# Designing a minibinder against RlmN

The target is RlmN, a probable dual-specificity RNA methyltransferase from bacteria. Its binding site combines a helix surface with neighboring loops and strands rich in basic residues.

Target sequence: MNKINIKDLGPEELEDFVINLGEKSYRATQLGKWIYKRGVSSFDKMTDLSKDFRASLSQAATISSLKMIEERISFDGTKKYIFGLFDGNRIESVLIPENGRNTLCISAQVGCALGCTFCLTGRVGRIRNLKTSEILDQFLEVNNRNNGSVTNIVFMGMGEPLDNLENTVKALKTFTHPDFIGFSPKRITVSTSGIVPKIRELGKQISVNLSVSLNAPTDELRNEIMPINKKYPIRELIEESARFPVPRRKTLTFEYVLINGVNDSDEDARKLGDLLMGVRCKVNLIPFNEAYPLPYKSPPDERVFGFQKVLLSYGLHVRIRKNRGRDILGACGQLAADYPLNNKRAYKFSNQVKED

Starting binder: MRITDRLEDYIDNFDDEDVEDIAEVIIFIAEDRIENSDNSRTRSEYRRFLRRFKRFFSDDFFDDDDDDDAYDAFQDLIRELIDLVEDD

A model of the two together, with the target as the first chain:
Amino acid sequence: MNKINIKDLGPEELEDFVINLGEKSYRATQLGKWIYKRGVSSFDKMTDLSKDFRASLSQAATISSLKMIEERISFDGTKKYIFGLFDGNRIESVLIPENGRNTLCISAQVGCALGCTFCLTGRVGRIRNLKTSEILDQFLEVNNRNNGSVTNIVFMGMGEPLDNLENTVKALKTFTHPDFIGFSPKRITVSTSGIVPKIRELGKQISVNLSVSLNAPTDELRNEIMPINKKYPIRELIEESARFPVPRRKTLTFEYVLINGVNDSDEDARKLGDLLMGVRCKVNLIPFNEAYPLPYKSPPDERVFGFQKVLLSYGLHVRIRKNRGRDILGACGQLAADYPLNNKRAYKFSNQVKED
Amino acid sequence: MRITDRLEDYIDNFDDEDVEDIAEVIIFIAEDRIENSDNSRTRSEYRRFLRRFKRFFSDDFFDDDDDDDAYDAFQDLIRELIDLVEDD
């Protein structure tokens, strides 16, 4: 590889790169402002940089972009983007307008290796981690196309961000760098299925919101629907997540996908309330988003409200999340970037859940 | 953790986006105590609280002009509910 993609460099690496080209470190800040604030992708247009420096950059580096293959717009205003990657793979991002916020849901991997039974991304299988540039470019492309209106970022698209920790951290540092993208950490959420040592490692490097996909009140049930639980049981997951340094006045969030006849009983809700006793947290209840060929059904509204009522009786901070973008397959657990679904992975997965 | 312990935690640990969710918890607790109390004095106290809370919450709290007075008033309402629950 002859040239480096500038967007694959974290802020510290960008400084080192600029120094290795014979320039002072503050030139890295200038370069980053051109790329991330001004959206410039040609070194020749960066006129506060010397001609010699621009020439060195052109010989040593490139500035990437993503190709938008498709934009789908829901009747509820949600926008789904399918992006083409340099190697022919595809990813999705979803822009969700709600209550004066414009939240961009971004992907961290092509596919996902964790194999949760209720998510189409798991049926795609894991193909590869995204590079730092590919994480950032989802924001840069969508934000530019939407007049700079993105206000919040959530890693809730395709893949597990903690299975791609190095690139995720570099992207987070660029997202929050005041001279670059400049998002407040309070407006960024990292979601995880529960790779416990990676939660600890992330927390040593950055403070952002953490969302944990819990989805069951017991290890027995969680083992059936989220194979990662066999390695990192619920107690270990909650203990480590509770230590994660969320931003000031923010609170750890647990996500709970309600699946009809699987995890949505009043007894399951009582077990969840008992489990979260003594834990400072929010709970997001998400009625399951049906998607072929997943074998699960969304619970009726009465079941969802009943589950919520039990949790409210514990004094828990509970929100039922309204699904957005269902008509364009942009809702939680529906992202597959039009890949063929992996029948071998789906069969093995389905067999484990159904027979266990 | 008692329900009052969790309510006390909310006094110190919420932001603007949490307010509507916490208000729903407060309303649920008050309504549950009204429905399940055999004591008419207790039911009357929770009904009075709930009327004040719903009026304040729906009229003032969703105004775009969020200020320190609105936050203080919300915290005081949570403290009032705590007192009712502890006396109950």

All structures and outcomes here are computed predictions, and none comes from a binding experiment.

Each design changes the running best, initially the 88-residue starting binder. Changes are always in the binder, and residues numbered above 100 belong to the target.

## Helix 2 and the nearby rim

Problem 1. What follows from D to K at position 16 and E to L at position 24?

Solution. The pair is predicted to stabilize the complex and enters the running best. Binder E24 hydrogen-bonds to target Q308, whereas L24 rests against L312. Position 16 makes no lasting contact either way. The hydrophobic pairing plausibly helps, although neither change is tested alone.

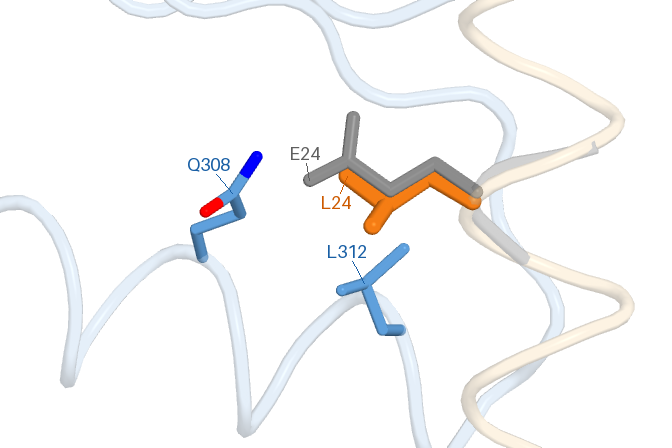
E to L at position 24 beside Q308 and L312, with the old side chain gray, the new one orange and target residues blue. Dashes in these pictures mark polar contacts in a single prediction; the text counts only contacts that most of the models share.

Problem 2. How does a design fare with I to W at position 3 and F to Q at position 28?

Solution. Strong destabilization is predicted, so the running best stands. Before the changes, I3 touches target G315, and F28 covers K309, L312 and S313. The new binder cannot be placed reliably. Crowding by tryptophan or lost nonpolar contact at position 28 could be responsible.

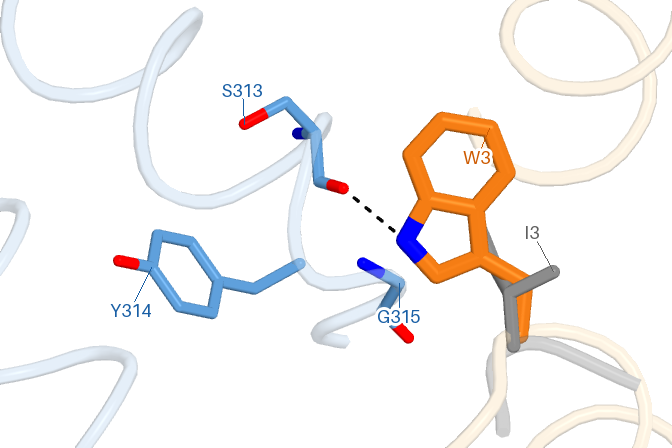
I to W at position 3, near target S313, Y314 and G315.

Problem 3. What about F to E at position 14 with D to Y at position 15?

Solution. These changes are predicted to destabilize the complex and are dropped. E14 forms a salt bridge with target R249, which F14 only grazes, while Y15 trades the bridge to K250 for contact with T251. V25 gains contact with L312, but M1, I3 and R6 lose contacts with M277, G315 and Y314, respectively. The losses may outweigh the gains.

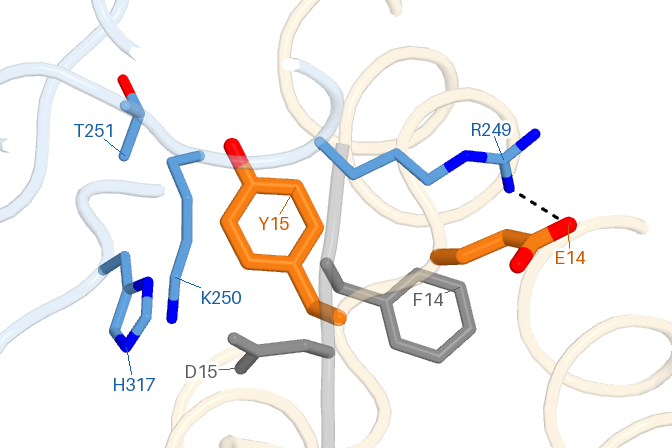
F to E at position 14 and D to Y at position 15, with target R249, K250 and T251.

Problem 4. What happens with I to A at position 22 and F to D at position 28?

Solution. The predicted complex is far less stable, and neither change is kept. I22 originally brushes target H317, and F28 lies on the target helix. No dependable arrangement emerges afterward. Burying a charge beside L312 may be costly, and alanine may loosen the binder's own packing.

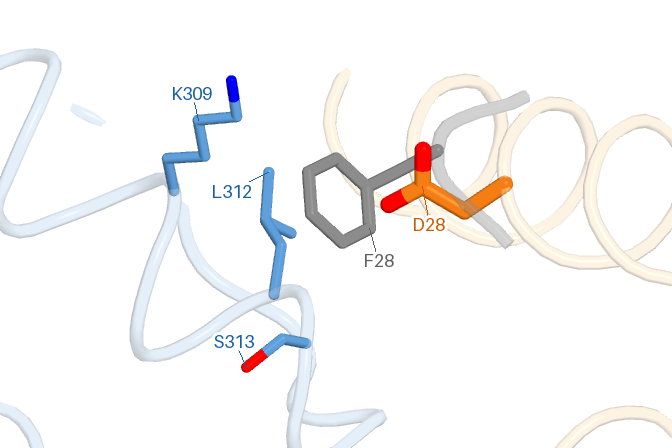
F to D at position 28, facing target K309, L312 and S313.

## The target's loop backbone and adjoining helix

Problem 5. What is the effect of R to T at position 6 and Y to S at position 10?

Solution. This design is predicted to destabilize the complex greatly and is discarded. R6 hydrogen-bonds to the target backbone at L276, V279 and Y314, and Y10 does so at G315 and H317. The shorter replacements probably cannot reach that far, though their placement is uncertain.

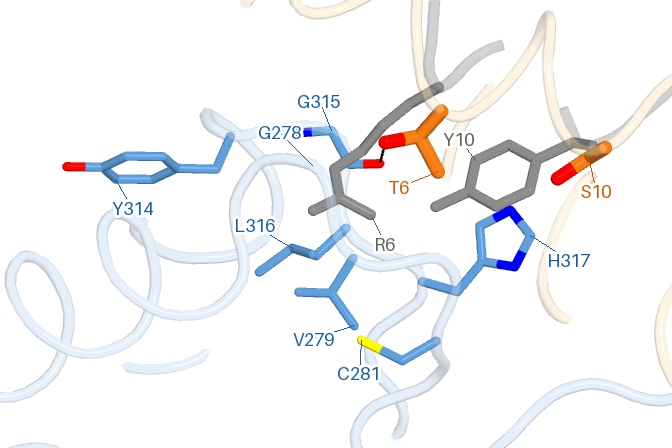
R to T at position 6 and Y to S at position 10, near target V279, G315 and H317.

Problem 6. What does F to V at position 28 do alone?

Solution. It is predicted to stabilize the complex greatly, giving a new running best. Of the ring's target partners, valine retains L312 and S313, and V25 gains contact with L312. Meanwhile I3 leaves G315, and backbone hydrogen bonds from R6 to Y314 and E17 to R319 disappear. A compact nonpolar side chain may seat the helix better, but the contacts do not explain so large a gain.

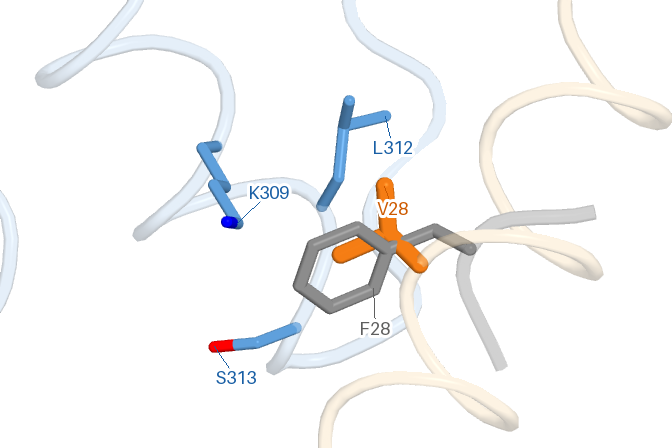
F to V at position 28, beside target K309, L312 and S313.

Problem 7. How does R to H at position 6 compare?

Solution. Destabilization is predicted, so arginine stays. Histidine still touches target G315 but loses L316 and the backbone hydrogen bonds to L276 and V279. It likely lacks the reach and multiple donors of arginine.

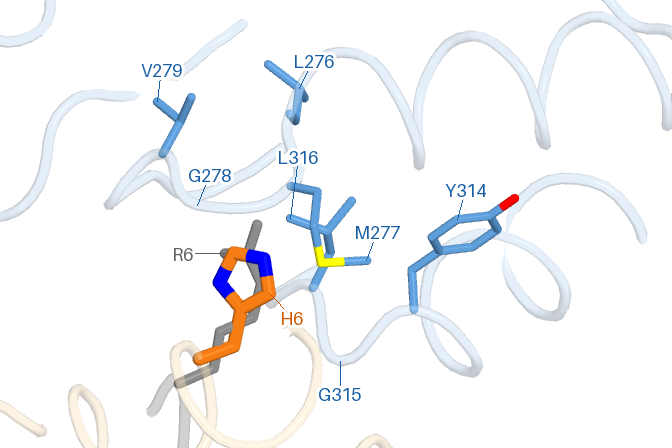
R to H at position 6, among target L276, V279, G315 and L316.

Problem 8. What results from R to K at position 6 and N to D at position 13?

Solution. Together they are predicted to destabilize the complex, leaving the running best intact. K6 bonds to the backbone of target M277 and V279 but gives up L276, G315 and L316. D13 forms a salt bridge with R280, which N13 only skims. Positive charge alone seems insufficient at position 6, although the two effects cannot be separated.

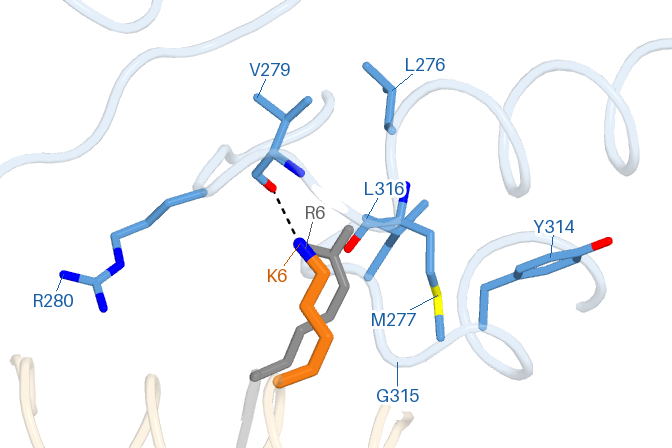
R to K at position 6, with target L276, M277 and V279.

Problem 9. What about R to E at position 6 with Y to F at position 10?

Solution. Predicted stability falls sharply, and both changes are rejected. The binder has no trustworthy placement. Glutamate cannot donate arginine's hydrogen bonds to target L276 and V279, and phenylalanine lacks the hydroxyl for bonding to G315 and H317, so either could contribute.

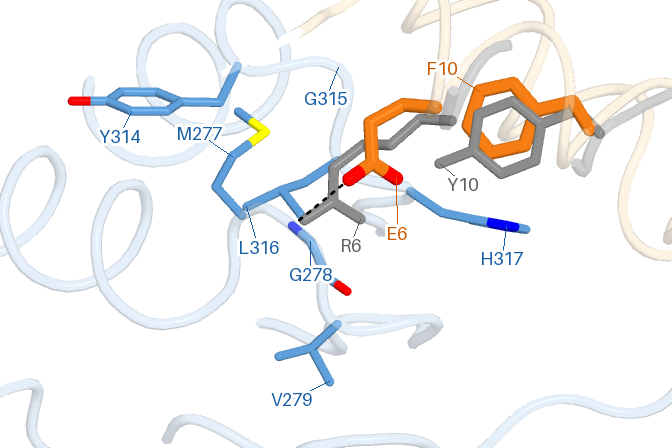
R to E at position 6 and Y to F at position 10, near target V279, G315 and H317.

Problem 10. What if R to E at position 6 accompanies D to L at position 18?

Solution. This pair is predicted to destabilize the complex severely and is not retained. The new contacts are unresolved. Besides removing arginine's donors, the design removes the charge with which D18 pairs with target K282, probably weakening two separate attachments.

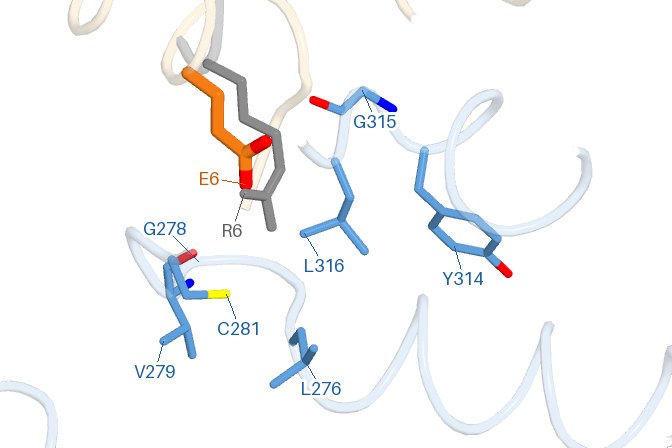
R to E at position 6, laid onto the earlier design's pose near target L276, V279 and G315.

## The periphery

Problem 11. What comes of D to N at position 60 and Q to L at position 75?

Solution. The design is predicted to stabilize the complex and becomes the running best. Neither position has a persistent target contact before or after, so the contacts offer no explanation.

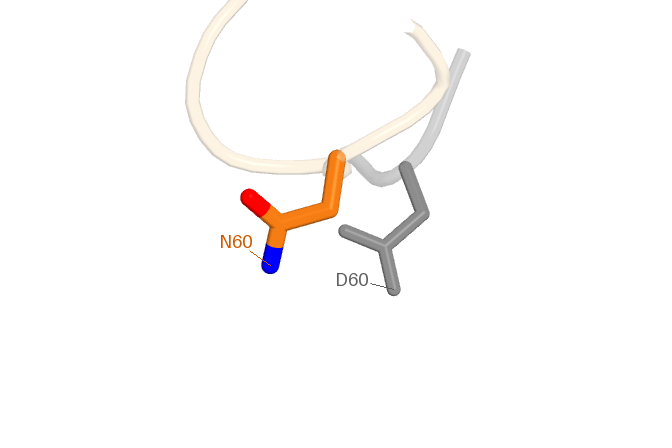
D to N at position 60, with no target residue near enough to draw.

Problem 12. How do D to E at position 15 and S to R at position 40 fare?

Solution. Predicted stability is essentially unchanged, and the running best stands. Position 15 exchanges a glancing contact with target K250 for one with R249, while position 40 engages the target in neither form.

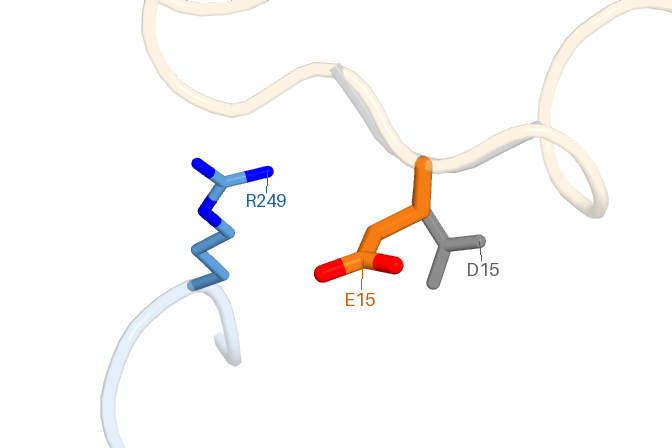
D to E at position 15 near target R249, with the old binder laid onto the new pose.

## Around target G315 and along the helix

Problem 13. What follows from R to W at position 6 and Y to I at position 10?

Solution. A large destabilization is predicted, and the design is set aside. No clear binding geometry replaces the backbone hydrogen bonds of R6 and Y10. Hydrophobic bulk appears a poor substitute for polar groups that meet the target's main chain.

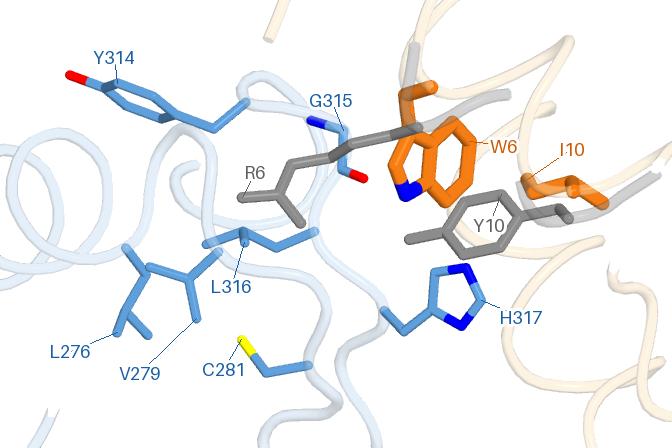
R to W at position 6 and Y to I at position 10, beside target L276, V279, G315 and H317.

Problem 14. What happens with Y to L at position 10 and V to W at position 25?

Solution. The changes are predicted to destabilize the complex greatly, so neither carries forward. The binder's position becomes uncertain. Leucine cannot reproduce tyrosine's hydrogen bonds, and tryptophan may be too large where V25 fits against target L312 and G315.

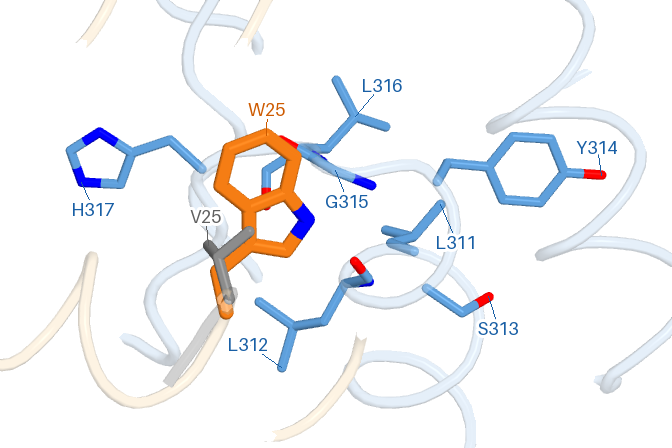
V to W at position 25, laid onto the earlier design's pose beside target L312 and G315.

Problem 15. What is the effect of D to S at position 9 and V to N at position 28?

Solution. The modelled complex is much less stable, and the pair is dropped. S9 still touches target R280 but lacks the salt bridge of D9. V28 contacts K309, L312 and S313 in the running best, whereas N28 reaches only L312. Lost charge pairing and poorer nonpolar packing may both matter.

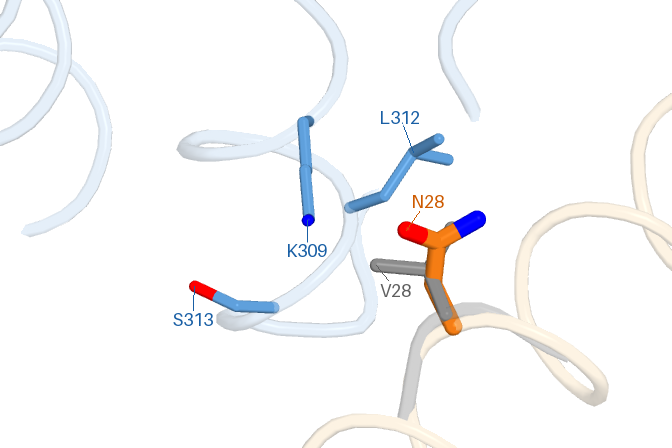
V to N at position 28, facing target K309, L312 and S313.

Problem 16. What does D to N at position 32 do?

Solution. It is predicted to leave stability about the same and is not adopted. Position 32 loses its contact with target S313, and I3 leaves Y314, suggesting that these contacts contribute little.

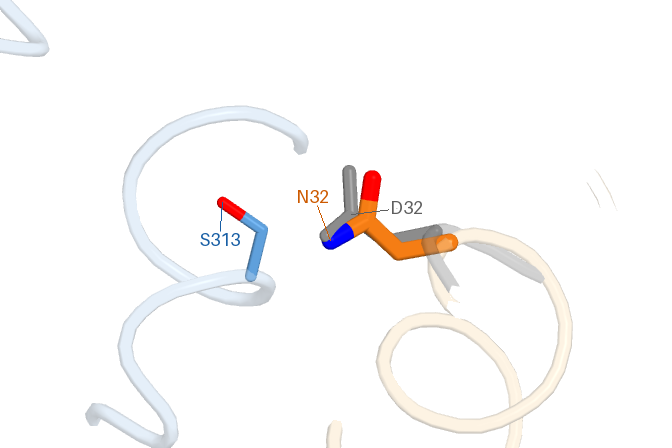
D to N at position 32, near target S313.

## The whole interface

The overall best is design 11, predicted with a confident interface to form a far more stable complex than the start. It carries D to K at position 16, E to L at position 24, F to V at position 28, D to N at position 60 and Q to L at position 75.

Final binder: MRITDRLEDYIDNFDKEDVEDIALVIIVIAEDRIENSDNSRTRSEYRRFLRRFKRFFSDNFFDDDDDDDAYDAFLDLIRELIDLVEDD

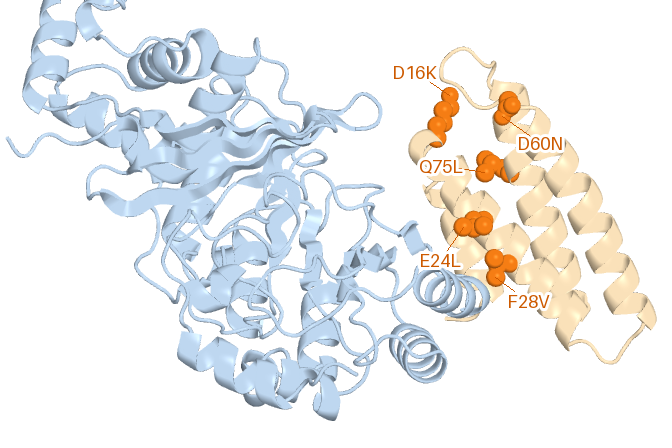
The final complex, with the target pale blue, the binder pale orange and side chains that differ from the start as orange spheres.

The predictions favor R6 and Y10 on binder helix 1, where they hydrogen-bond to the target backbone. Every design replacing either fares worse, although Y10 is never changed alone.

Against the target helix around L312, they favor modest nonpolar side chains: L24, V25 and especially V28, the only improvement isolated by a single change. Acidic D9, E17, D18 and D21 complete the modelled interface, pairing with target R280, R101, K282 and R319, respectively, though their individual contributions are untested.

The predictions argue against replacing R6 and, on the evidence of paired changes, against removing the Y10 hydroxyl, putting polar residues at position 28 or tryptophan at positions 3 or 25, and neutralizing D9 or D18.